# Mutating a nanobody against small nuclear ribonucleoprotein E

The target is small nuclear ribonucleoprotein E from saccharomyceta.

Target sequence: MTGRGGGGGGGRRVLLPPINMIFKLLQTNSTVSIWLYEQIAIRIEGKIRGFDEFMNLVIDDAIEVGQVTKTNETETRRPLGRILLKGDNVSLIQSLSG

Starting nanobody, numbered sequentially along the chain: QVQLQESGGGLVQAGGSLRLSCAASGRTSSLQIMGWFRQAPGKEREFVAAISLSVGSSYDADSVKGRFAISRDNAKNTVYLQMNSLKPEDTAVYYCAAARIFTLDFTVESADYWGQGTQVTVSS

Computed backbone of the complex, before any changes:
């Protein structure tokens, strides 16, 4: 339960820092879909294995997933292995494990 | 840059306890993980325990599980290793290490910064 707190300081907060969500996904070995800033034709799927203070991400078993478009009627998948994904390029991280 | 300074080592009888400290200074806001490694004479440096600096979760090697506990004081940029039920096999130089990238597989190769080490000697 995320809590129903309001008001300032001292008490439990409704929101956790974004880094806590990244840590949880890493800890639970979750497969994630990562949406890219200003790039909608592809997404990255994989497992988060590391992060730094800028939320740059080390992704293992990374797959480039080409999205269905008017000119491409099927999803495509290209293995990338282990990659570093710069945090500035990430617009959304979605858990696929659940 | 980051500097790490260990303290708290010494001589202790088997079954005893010690608490090691590692103070970080410099650009410490870049750090994501701190931990301890140890090296016995003639052996490779091995992982002991680590703690996430952003979340506070910790993990330790099987050889010390249940006997050692790592913790952090965020206000002092210091991590501690509480060592209980010490055995002669725990005799080693203990090194503090830190990294800018958090991983669950914190290794000698992934560490960015090292302390100079502190000797722990456990007599039988």
């Amino acid at each position: 339960m995320t809590g129903r707190g309001g008001g300032g300081g001292g008490g439990r907060r409704v929101l956790l820092p974004p880094i806590n969500m990244i840590f949880k996904l890493l800890q639970t070995n979750s497969t994630v879909s990562i949406w890219l800033y200003e790039q909608i034709a592809i997404r990255i799927e994989g497992k988060i294995r590391g992060f730094d203070e800028f939320m740059n991400l080390v992704i293992d078993d990374a797959i480039e997933v080409g999205q269905v478009t008017k000119t491409n009627e099927t999803e495509t998948r290209r293995p990338l292995g282990r990659i570093l994904l710069k945090g500035d390029n990430v617009s959304l991280i979605q858990s696929l494990s659940g | 840059q980051v500097q790490l300074q260990e303290s708290g080592g010494g001589l202790v009888q088997a079954g005893g306890s010690l608490r090691l400290s590692c103070a970080a200074s410099g650009r410490t806001s870049s750090l994501q993980i701190m931990g301890w490694f140890r090296q016995a004479p003639g052996k490779e440096r091995e992982f002991v325990a680590a703690i996430s600096l952003s979340v506070g979760s910790s993990y330790d090697a099987d050889s010390v599980k249940g006997r050692f506990a790592i913790s952090r004081d965020n206000a002092k940029n210091t991590v501690y290793l509480q060592m209980n039920s010490l055995k002669p096999e725990d005799t080693a130089v203990y090194y503090c290490a830190a990294a800018r990238i958090f991983t669950l597989d914190f290794t000698v190769e992934s560490a960015d910064y090292w302390g100079q080490g502190t000797q722990v000697t456990v007599s039988s």

All structures and binding effects described here are computed predictions, not experimental measurements.

## Trial 1: S30G, F102Y and L104N

What happens when the starting nanobody takes S30G in CDR1 with F102Y and L104N in CDR3?

It is predicted to bind more tightly, and becomes the baseline for further trials. Like the phenylalanine before it, Tyr102 rests against the target's Phe23, Leu26 and Phe51 and forms a backbone-to-backbone hydrogen bond with Phe51. Asn104 keeps leucine's contact with Leu26, while its amide adds a hydrogen bond to Gln27 on the same target helix. Ser30 only grazed the target's loop residue Glu53, whereas Gly30 bonds to it through its backbone. The added hydrogen bonds may explain the gain, though the three mutations share the credit.

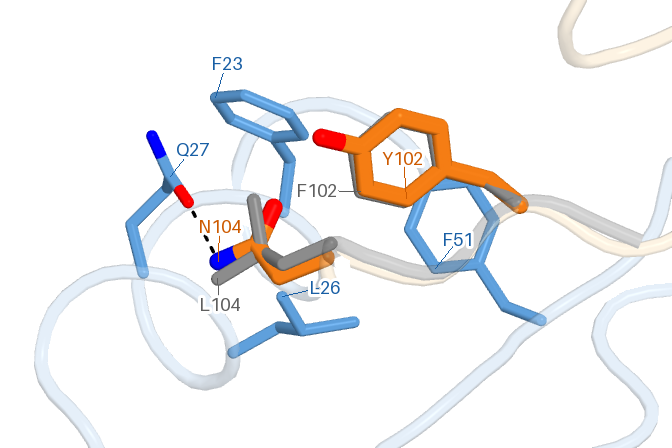
F102Y and L104N beside target Phe23, Leu26, Gln27 and Phe51, with old side chains gray, new ones orange and target residues blue. Each close-up shows one of several predicted models, with close polar atoms joined by dashes; the text counts only contacts that most of the models share.

## Trial 2: V55N, S57F and R100Y

How does the baseline respond to V55N and S57F in CDR2, plus R100Y in CDR3?

Predicted binding is about the same, so none is kept. Phe57 extends serine's contact with the target's Phe23 to Gln27, but Asn55 only brushes Phe23, where valine sat snugly. Tyr100, like arginine, stays at the fringe of target Phe51, Asp52 and Glu53. A gain and a loss may cancel, or none may matter much.

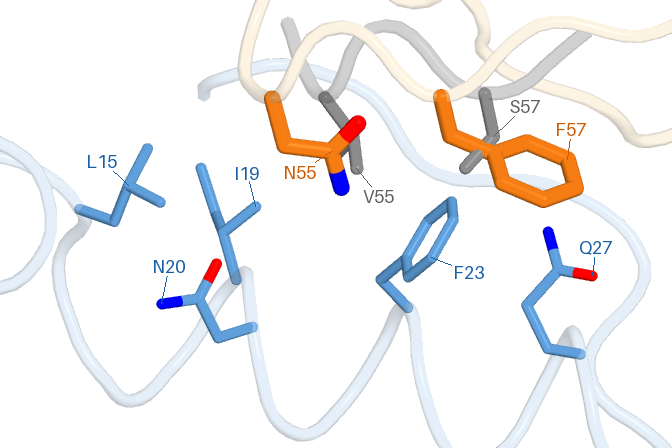
S57F and V55N near target Ile19, Asn20, Phe23 and Gln27.

## Trial 3: S54F, I101M and N104F

What comes of combining S54F in CDR2 with I101M and N104F in CDR3?

This variant is predicted to bind much more weakly, and the baseline stands. It has no reliable docked position, so its contacts are unknown. In the baseline, Ser54 skims the target's Ile19, Ile101 lies on Gly50, and Asn104 bonds to Gln27. A phenylalanine side chain cannot make that bond, which is one possible cause among the three changes.

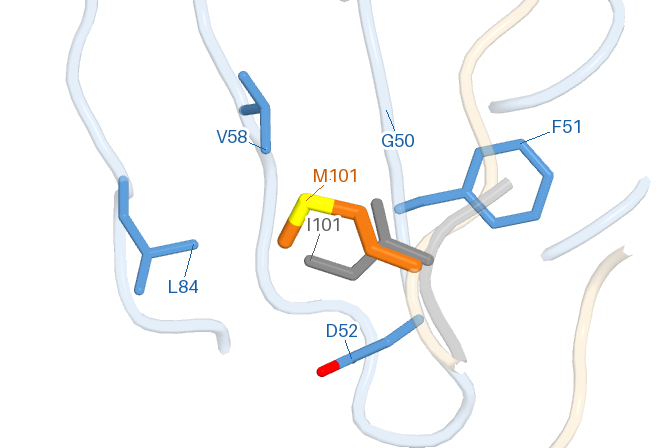
I101M laid onto the earlier design's pose, near target Gly50, Phe51, Asp52 and Val58.

## Trial 4: S54L, I101W and Y102W

What is the effect of S54L in CDR2 together with I101W and Y102W in CDR3?

The result is predicted to bind far more weakly and is dropped. Its placement on the target is uncertain. Two adjacent tryptophans may be too bulky where the binder's Ile101 and Tyr102 meet target Gly50 and Phe51, since backbone pairing requires a close approach. Leu54 could also contribute.

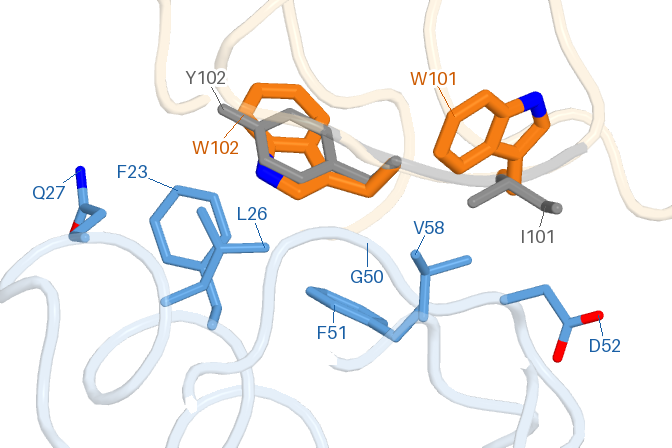
Y102W and I101W with target Phe23, Leu26, Gly50 and Phe51.

## Trial 5: G30Y, I101E and N104S

How does the nanobody fare with G30Y in CDR1 and I101E and N104S in CDR3?

It is expected to bind much more weakly, leaving the baseline in place. No dependable complex emerges, so the reasons are conjecture. Glu101 puts a charge where a hydrocarbon covered the target's Gly50, Ser104 may be too short to reach Gln27, and Tyr30 replaces the flexible glycine that bonded to Glu53.

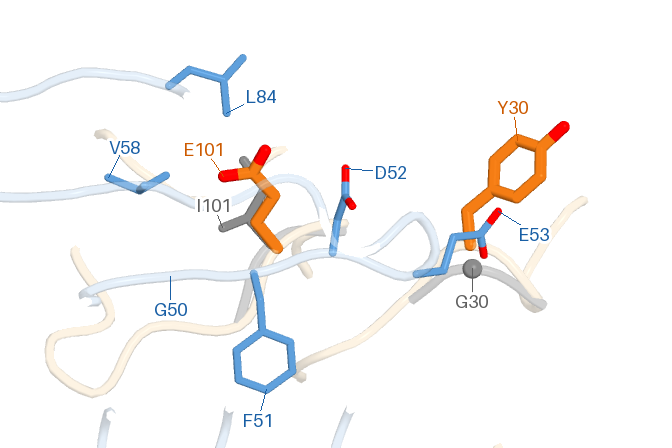
I101E and G30Y laid onto the earlier design's pose, near target Gly50, Phe51, Asp52 and Glu53.

## Trial 6: S57F

What does S57F in CDR2 do alone?

Predicted binding hardly changes, and Ser57 stays. The ring again touches both Phe23 and Gln27 of the target helix, where serine meets only Phe23. In this baseline, the broader contact brings no evident benefit.

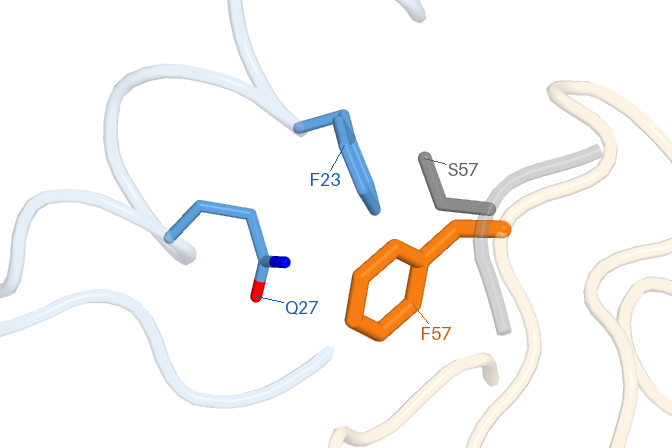
S57F beside target Phe23 and Gln27.

## Trial 7: Y102F

What if Y102F restores the original CDR3 phenylalanine?

The revertant is predicted to bind more weakly, so tyrosine is retained. Both rings contact the target's Phe23, Leu26 and Phe51, and the backbone bond to Phe51 survives. These contacts do not explain the difference, but the single mutation points to a role for tyrosine's hydroxyl.

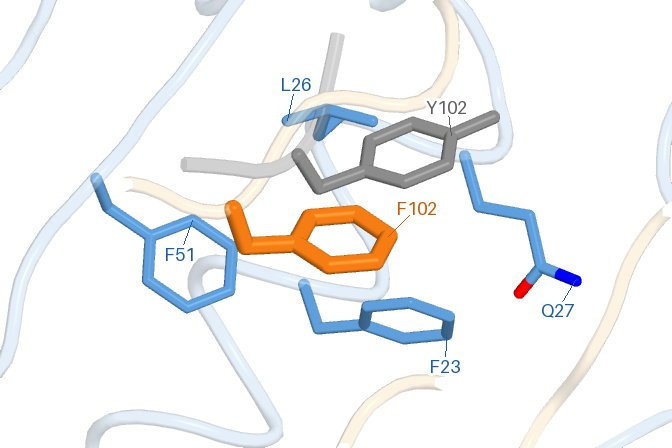
Y102F among target Phe23, Leu26, Gln27 and Phe51.

## Trial 8: Y102R, T103G and N104K

What follows from the consecutive CDR3 mutations Y102R, T103G and N104K?

The design is predicted to bind far more weakly and is set aside. It finds no convincing position on the target. Arg102 substitutes a charge for the ring that met target Phe23, Leu26 and Phe51, Lys104 replaces the amide bonded to Gln27, and Gly103 may loosen the loop. Any of these could be responsible.

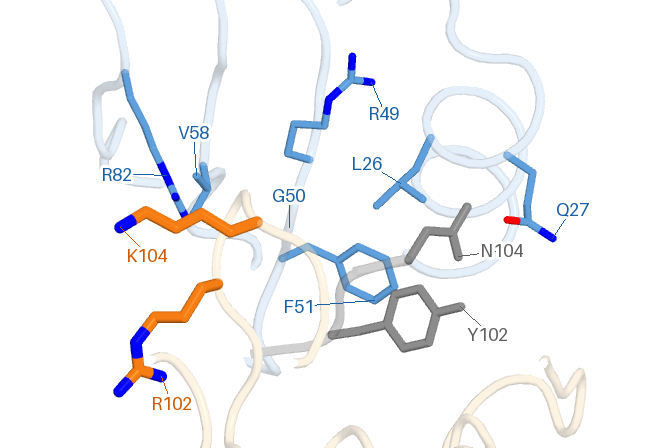
Y102R and N104K laid onto the earlier design's pose, near target Leu26, Gln27, Arg49 and Phe51.

## Trial 9: Q32K, S54L and S57M

How do Q32K in CDR1 and S54L and S57M in CDR2 affect binding?

Together they give a nanobody predicted to bind much more weakly, and none is adopted. The baseline's Gln32 lies against the target's Asp52, so lysine might seem a natural partner, but no trustworthy pose is found. All three variants with a large hydrophobic residue at binder position 54 have now fared poorly, although each carries other mutations.

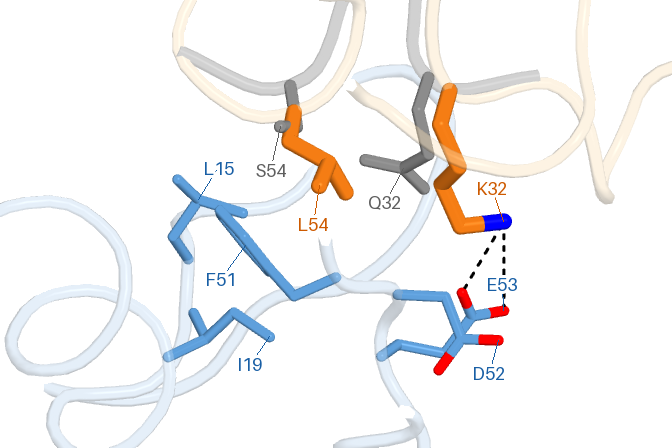
Q32K and S54L near target Ile19, Phe51, Asp52 and Glu53.

## Trial 10: T103N

What does T103N change in CDR3?

The mutant is predicted to bind more weakly, so Thr103 remains. Threonine lightly touches the target strand at Arg49 and Gly50, and asparagine does likewise while also grazing Leu26. Such faint contacts do not account for the loss. Threonine's branched side chain may better support an extended backbone beside the strand.

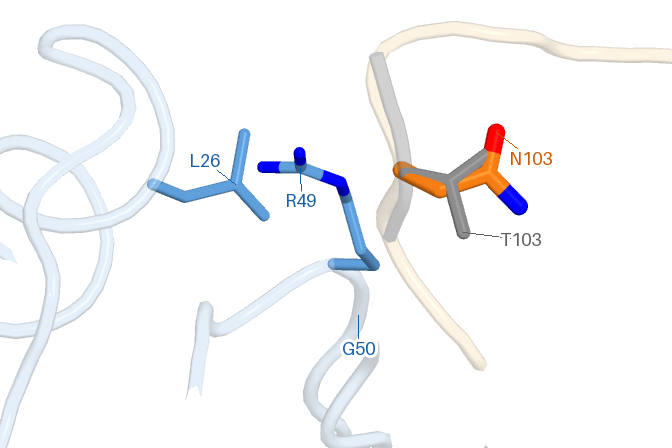
T103N near target Leu26, Arg49 and Gly50.

## Trial 11: R100Y

How does R100Y in CDR3 behave by itself?

Predicted binding stays level, and the baseline keeps arginine. Either residue only skirts the target's Phe51, Asp52 and Glu53. Despite the acidic neighbors, the positive charge seems dispensable when tyrosine takes its place.

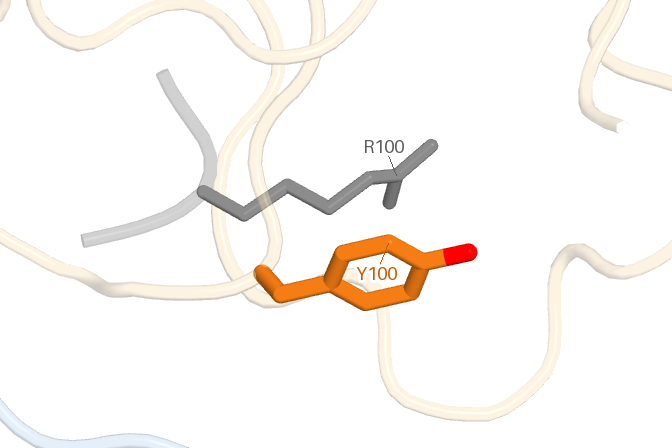
R100Y, with no target residue close enough to be drawn.

## Trial 12: I33L, V55N and I101M

What results from I33L in CDR1, V55N in CDR2 and I101M in CDR3?

This combination is predicted to bind more tightly and becomes the new baseline. Where Ile101 covered only the target's Gly50, the longer, unbranched Met101 also reaches Phe51 and Val58, a hydrophobic surface suited to its flexible side chain. Asn55 keeps valine's contact with Phe23, and neither residue at binder position 33 touches the target steadily. The binder's Gln32 loses its contact with Asp52.

Methionine is a plausible source of the gain, but it is not tested alone. Its presence here does suggest that the loss in trial 3 involved S54F or N104F.

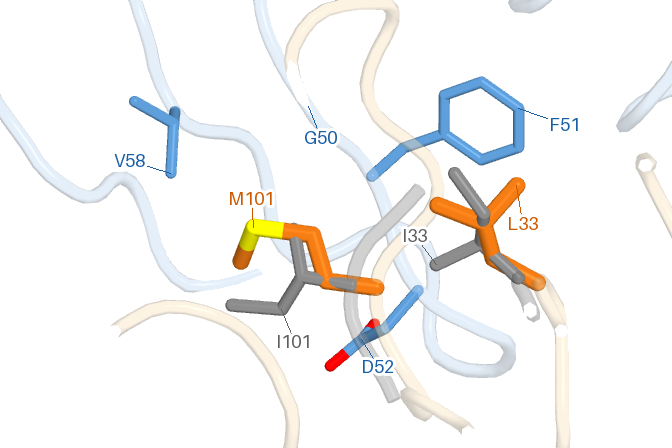
I101M and I33L, shown with target Gly50, Phe51, Asp52 and Val58.

## Trial 13: S29I, S57L and R100E

How does this baseline take S29I in CDR1, S57L in CDR2 and R100E in CDR3?

It is predicted to bind far more weakly, and all three are discarded. Their own contacts change little: Leu57 still meets the target's Phe23, while Ile29 and Glu100 remain peripheral. Elsewhere, a baseline hydrogen bond from the binder's Thr103 to the backbone of target Arg49 disappears. Repulsion between Glu100 and the target's Asp52 and Glu53 may contribute, which would be consistent with neutral tyrosine being tolerated.

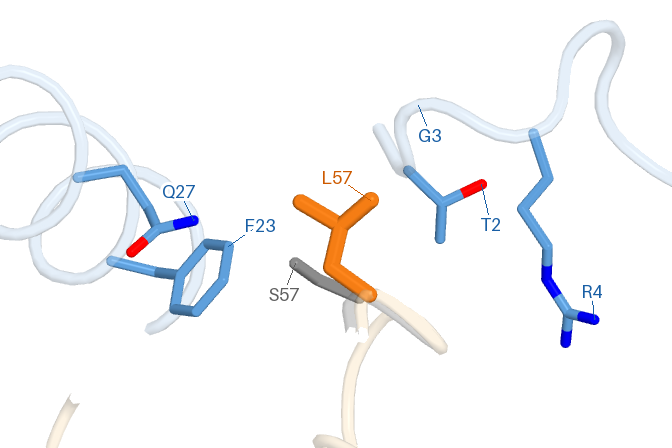
S57L, with the old binder laid onto the new pose, near target Arg4, Phe23 and Gln27.

## Trial 14: N104Y

What happens with N104Y alone in CDR3?

The nanobody is predicted to bind much more weakly, so Asn104 stays. Tyrosine contacts the target's Leu26 and Arg49 but gives up asparagine's hydrogen bond to Gln27. The baseline's bonds from Tyr102 to Gln27 and from Thr103 to the Arg49 backbone also vanish, and a new one from Ser57 to Gln27 does not compensate. The large ring appears to disturb its neighbors along the loop.

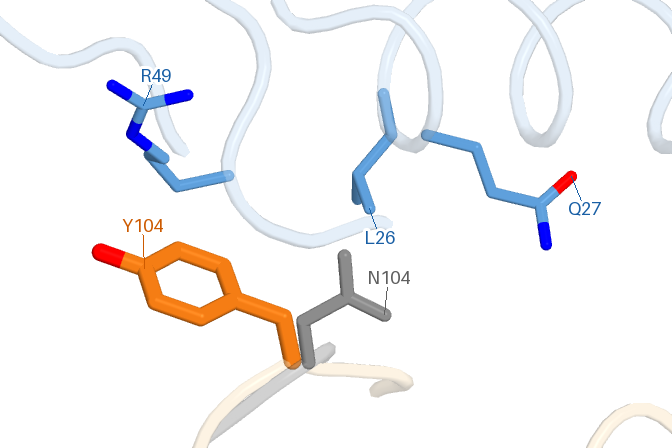
N104Y beside target Leu26, Gln27 and Arg49.

## Trial 15: R100Y

What does R100Y do now that its CDR3 neighbor is Met101?

Predicted binding is again essentially unchanged, and the mutation is not kept. Tyrosine, like arginine, makes only glancing contact with the target's Phe51, Asp52 and Glu53.

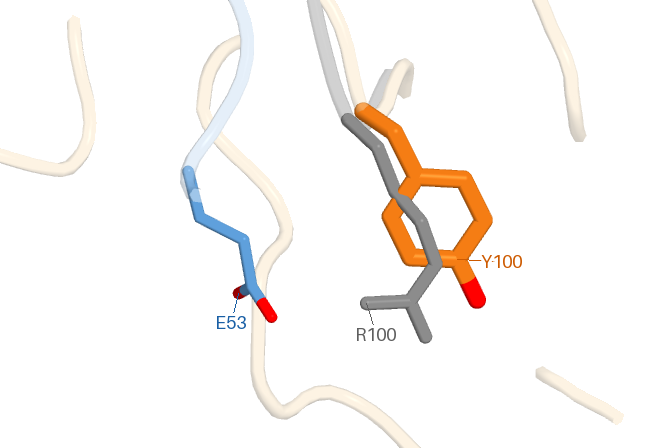
R100Y near target Glu53.

## Trial 16: S29L

What is the effect of S29L in CDR1?

The variant is expected to bind about as well as the baseline, which is retained. Serine and leucine both merely brush the target's Glu53, so the added hydrocarbon probably has little to bury itself against.

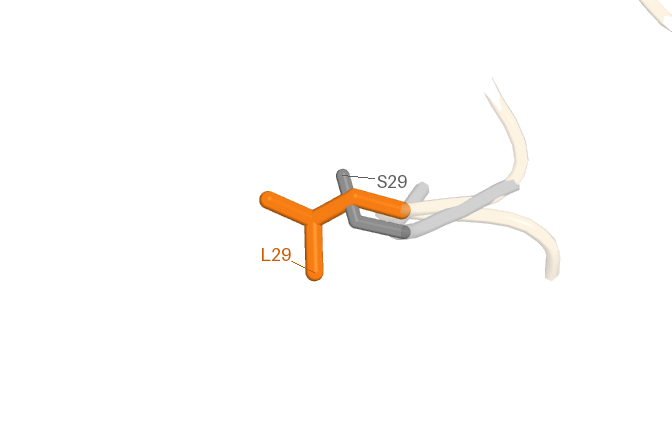
S29L, with the old binder laid onto the new pose and no target residue close enough to be drawn.

## Trial 17: G30N, R100H and Y102L

What comes of G30N in CDR1 with R100H and Y102L in CDR3?

This design is predicted to bind far more weakly and is not carried forward. Its docking is too uncertain to reveal contacts. Leu102 lacks both the ring that lay against target Phe23, Leu26 and Phe51 and the hydroxyl available to Gln27. That makes it a likely contributor, though Asn30 and His100 cannot be cleared.

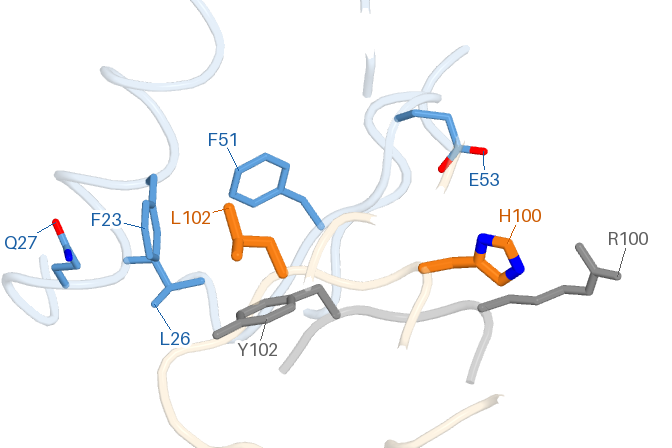
Y102L and R100H with target Phe23, Leu26, Gln27, Phe51 and Glu53.

## Trial 18: S57F

How does S57F in CDR2 fare in the current baseline?

This time the mutant is predicted to bind more tightly, and it becomes the baseline. Phe57 contacts the target's Phe23 and adds Gln27, while the binder's Gly30 loses its backbone bond to Glu53. An aromatic ring suits the neighboring Phe23, but it made the same contacts in trials 2 and 6 without a gain. The contacts leave that difference unexplained; the benefit apparently depends on the background established in trial 12.

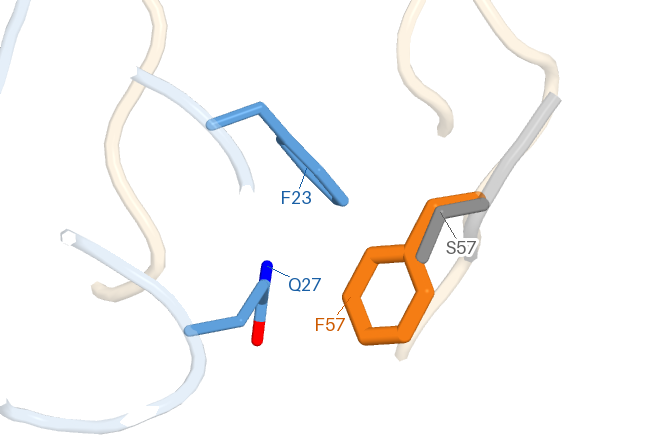
S57F against target Phe23 and Gln27.

## Trial 19: Y102I

What does Y102I do in CDR3?

The mutant is predicted to bind much more weakly, so tyrosine stays. Isoleucine preserves contact with the target's Phe23 and Phe51, and the backbone bond to Phe51, but loses Leu26 and the hydrogen bond to Gln27. The binder's Asn104 also lets go of Gln27, and the return of Gly30's bond to Glu53 does not offset this. Hydrophobicity alone seems insufficient at this position.

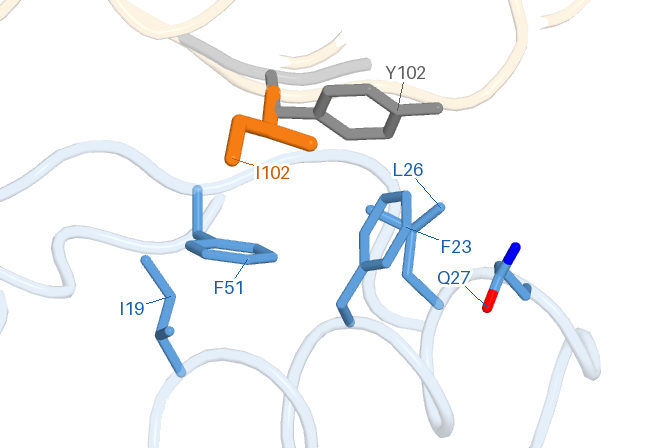
Y102I among target Ile19, Phe23, Leu26, Gln27 and Phe51.

## What the target wants from a binder

The best design comes from trial 18 and carries S30G, I33L, V55N, S57F, I101M, F102Y and L104N. It is predicted to bind much more tightly than the starting nanobody, with a confidently modelled interface.

Final sequence: QVQLQESGGGLVQAGGSLRLSCAASGRTSGLQLMGWFRQAPGKEREFVAAISLSNGFSYDADSVKGRFAISRDNAKNTVYLQMNSLKPEDTAVYYCAAARMYTNDFTVESADYWGQGTQVTVSS

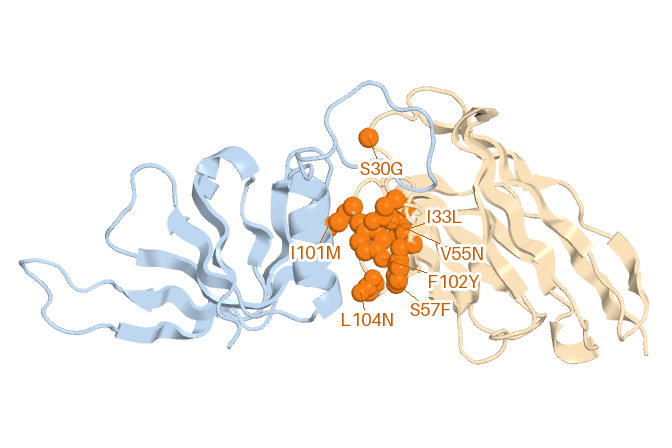
The whole final complex, with the target pale blue, the binder pale orange and side chains that differ from the start as orange spheres.

The predictions favor a CDR3 that bridges the target's helix and strand through binder positions 101 to 104. Tyrosine is preferred at 102, where it contacts Phe23, Leu26 and Phe51, bonds to Gln27 and pairs its backbone with Phe51. Around it, the favored design has a flexible, hydrophobic methionine at 101 over Gly50, Phe51 and Val58, threonine at 103 bonding to the Arg49 backbone, and a compact asparagine amide at 104 for Gln27.

In CDR2, Asn55 and Phe57 cover the target's Phe23, though the ring at 57 helps only in the later background. Binder positions 29 and 100 are peripheral, tolerating leucine and tyrosine respectively.

Single mutations argue against phenylalanine or isoleucine at 102, asparagine at 103 and tyrosine at 104. With less certainty, because they come only in combinations, the predictions also disfavor large hydrophobic residues at 54, glutamate at 100 or 101, and tryptophans at 101 and 102.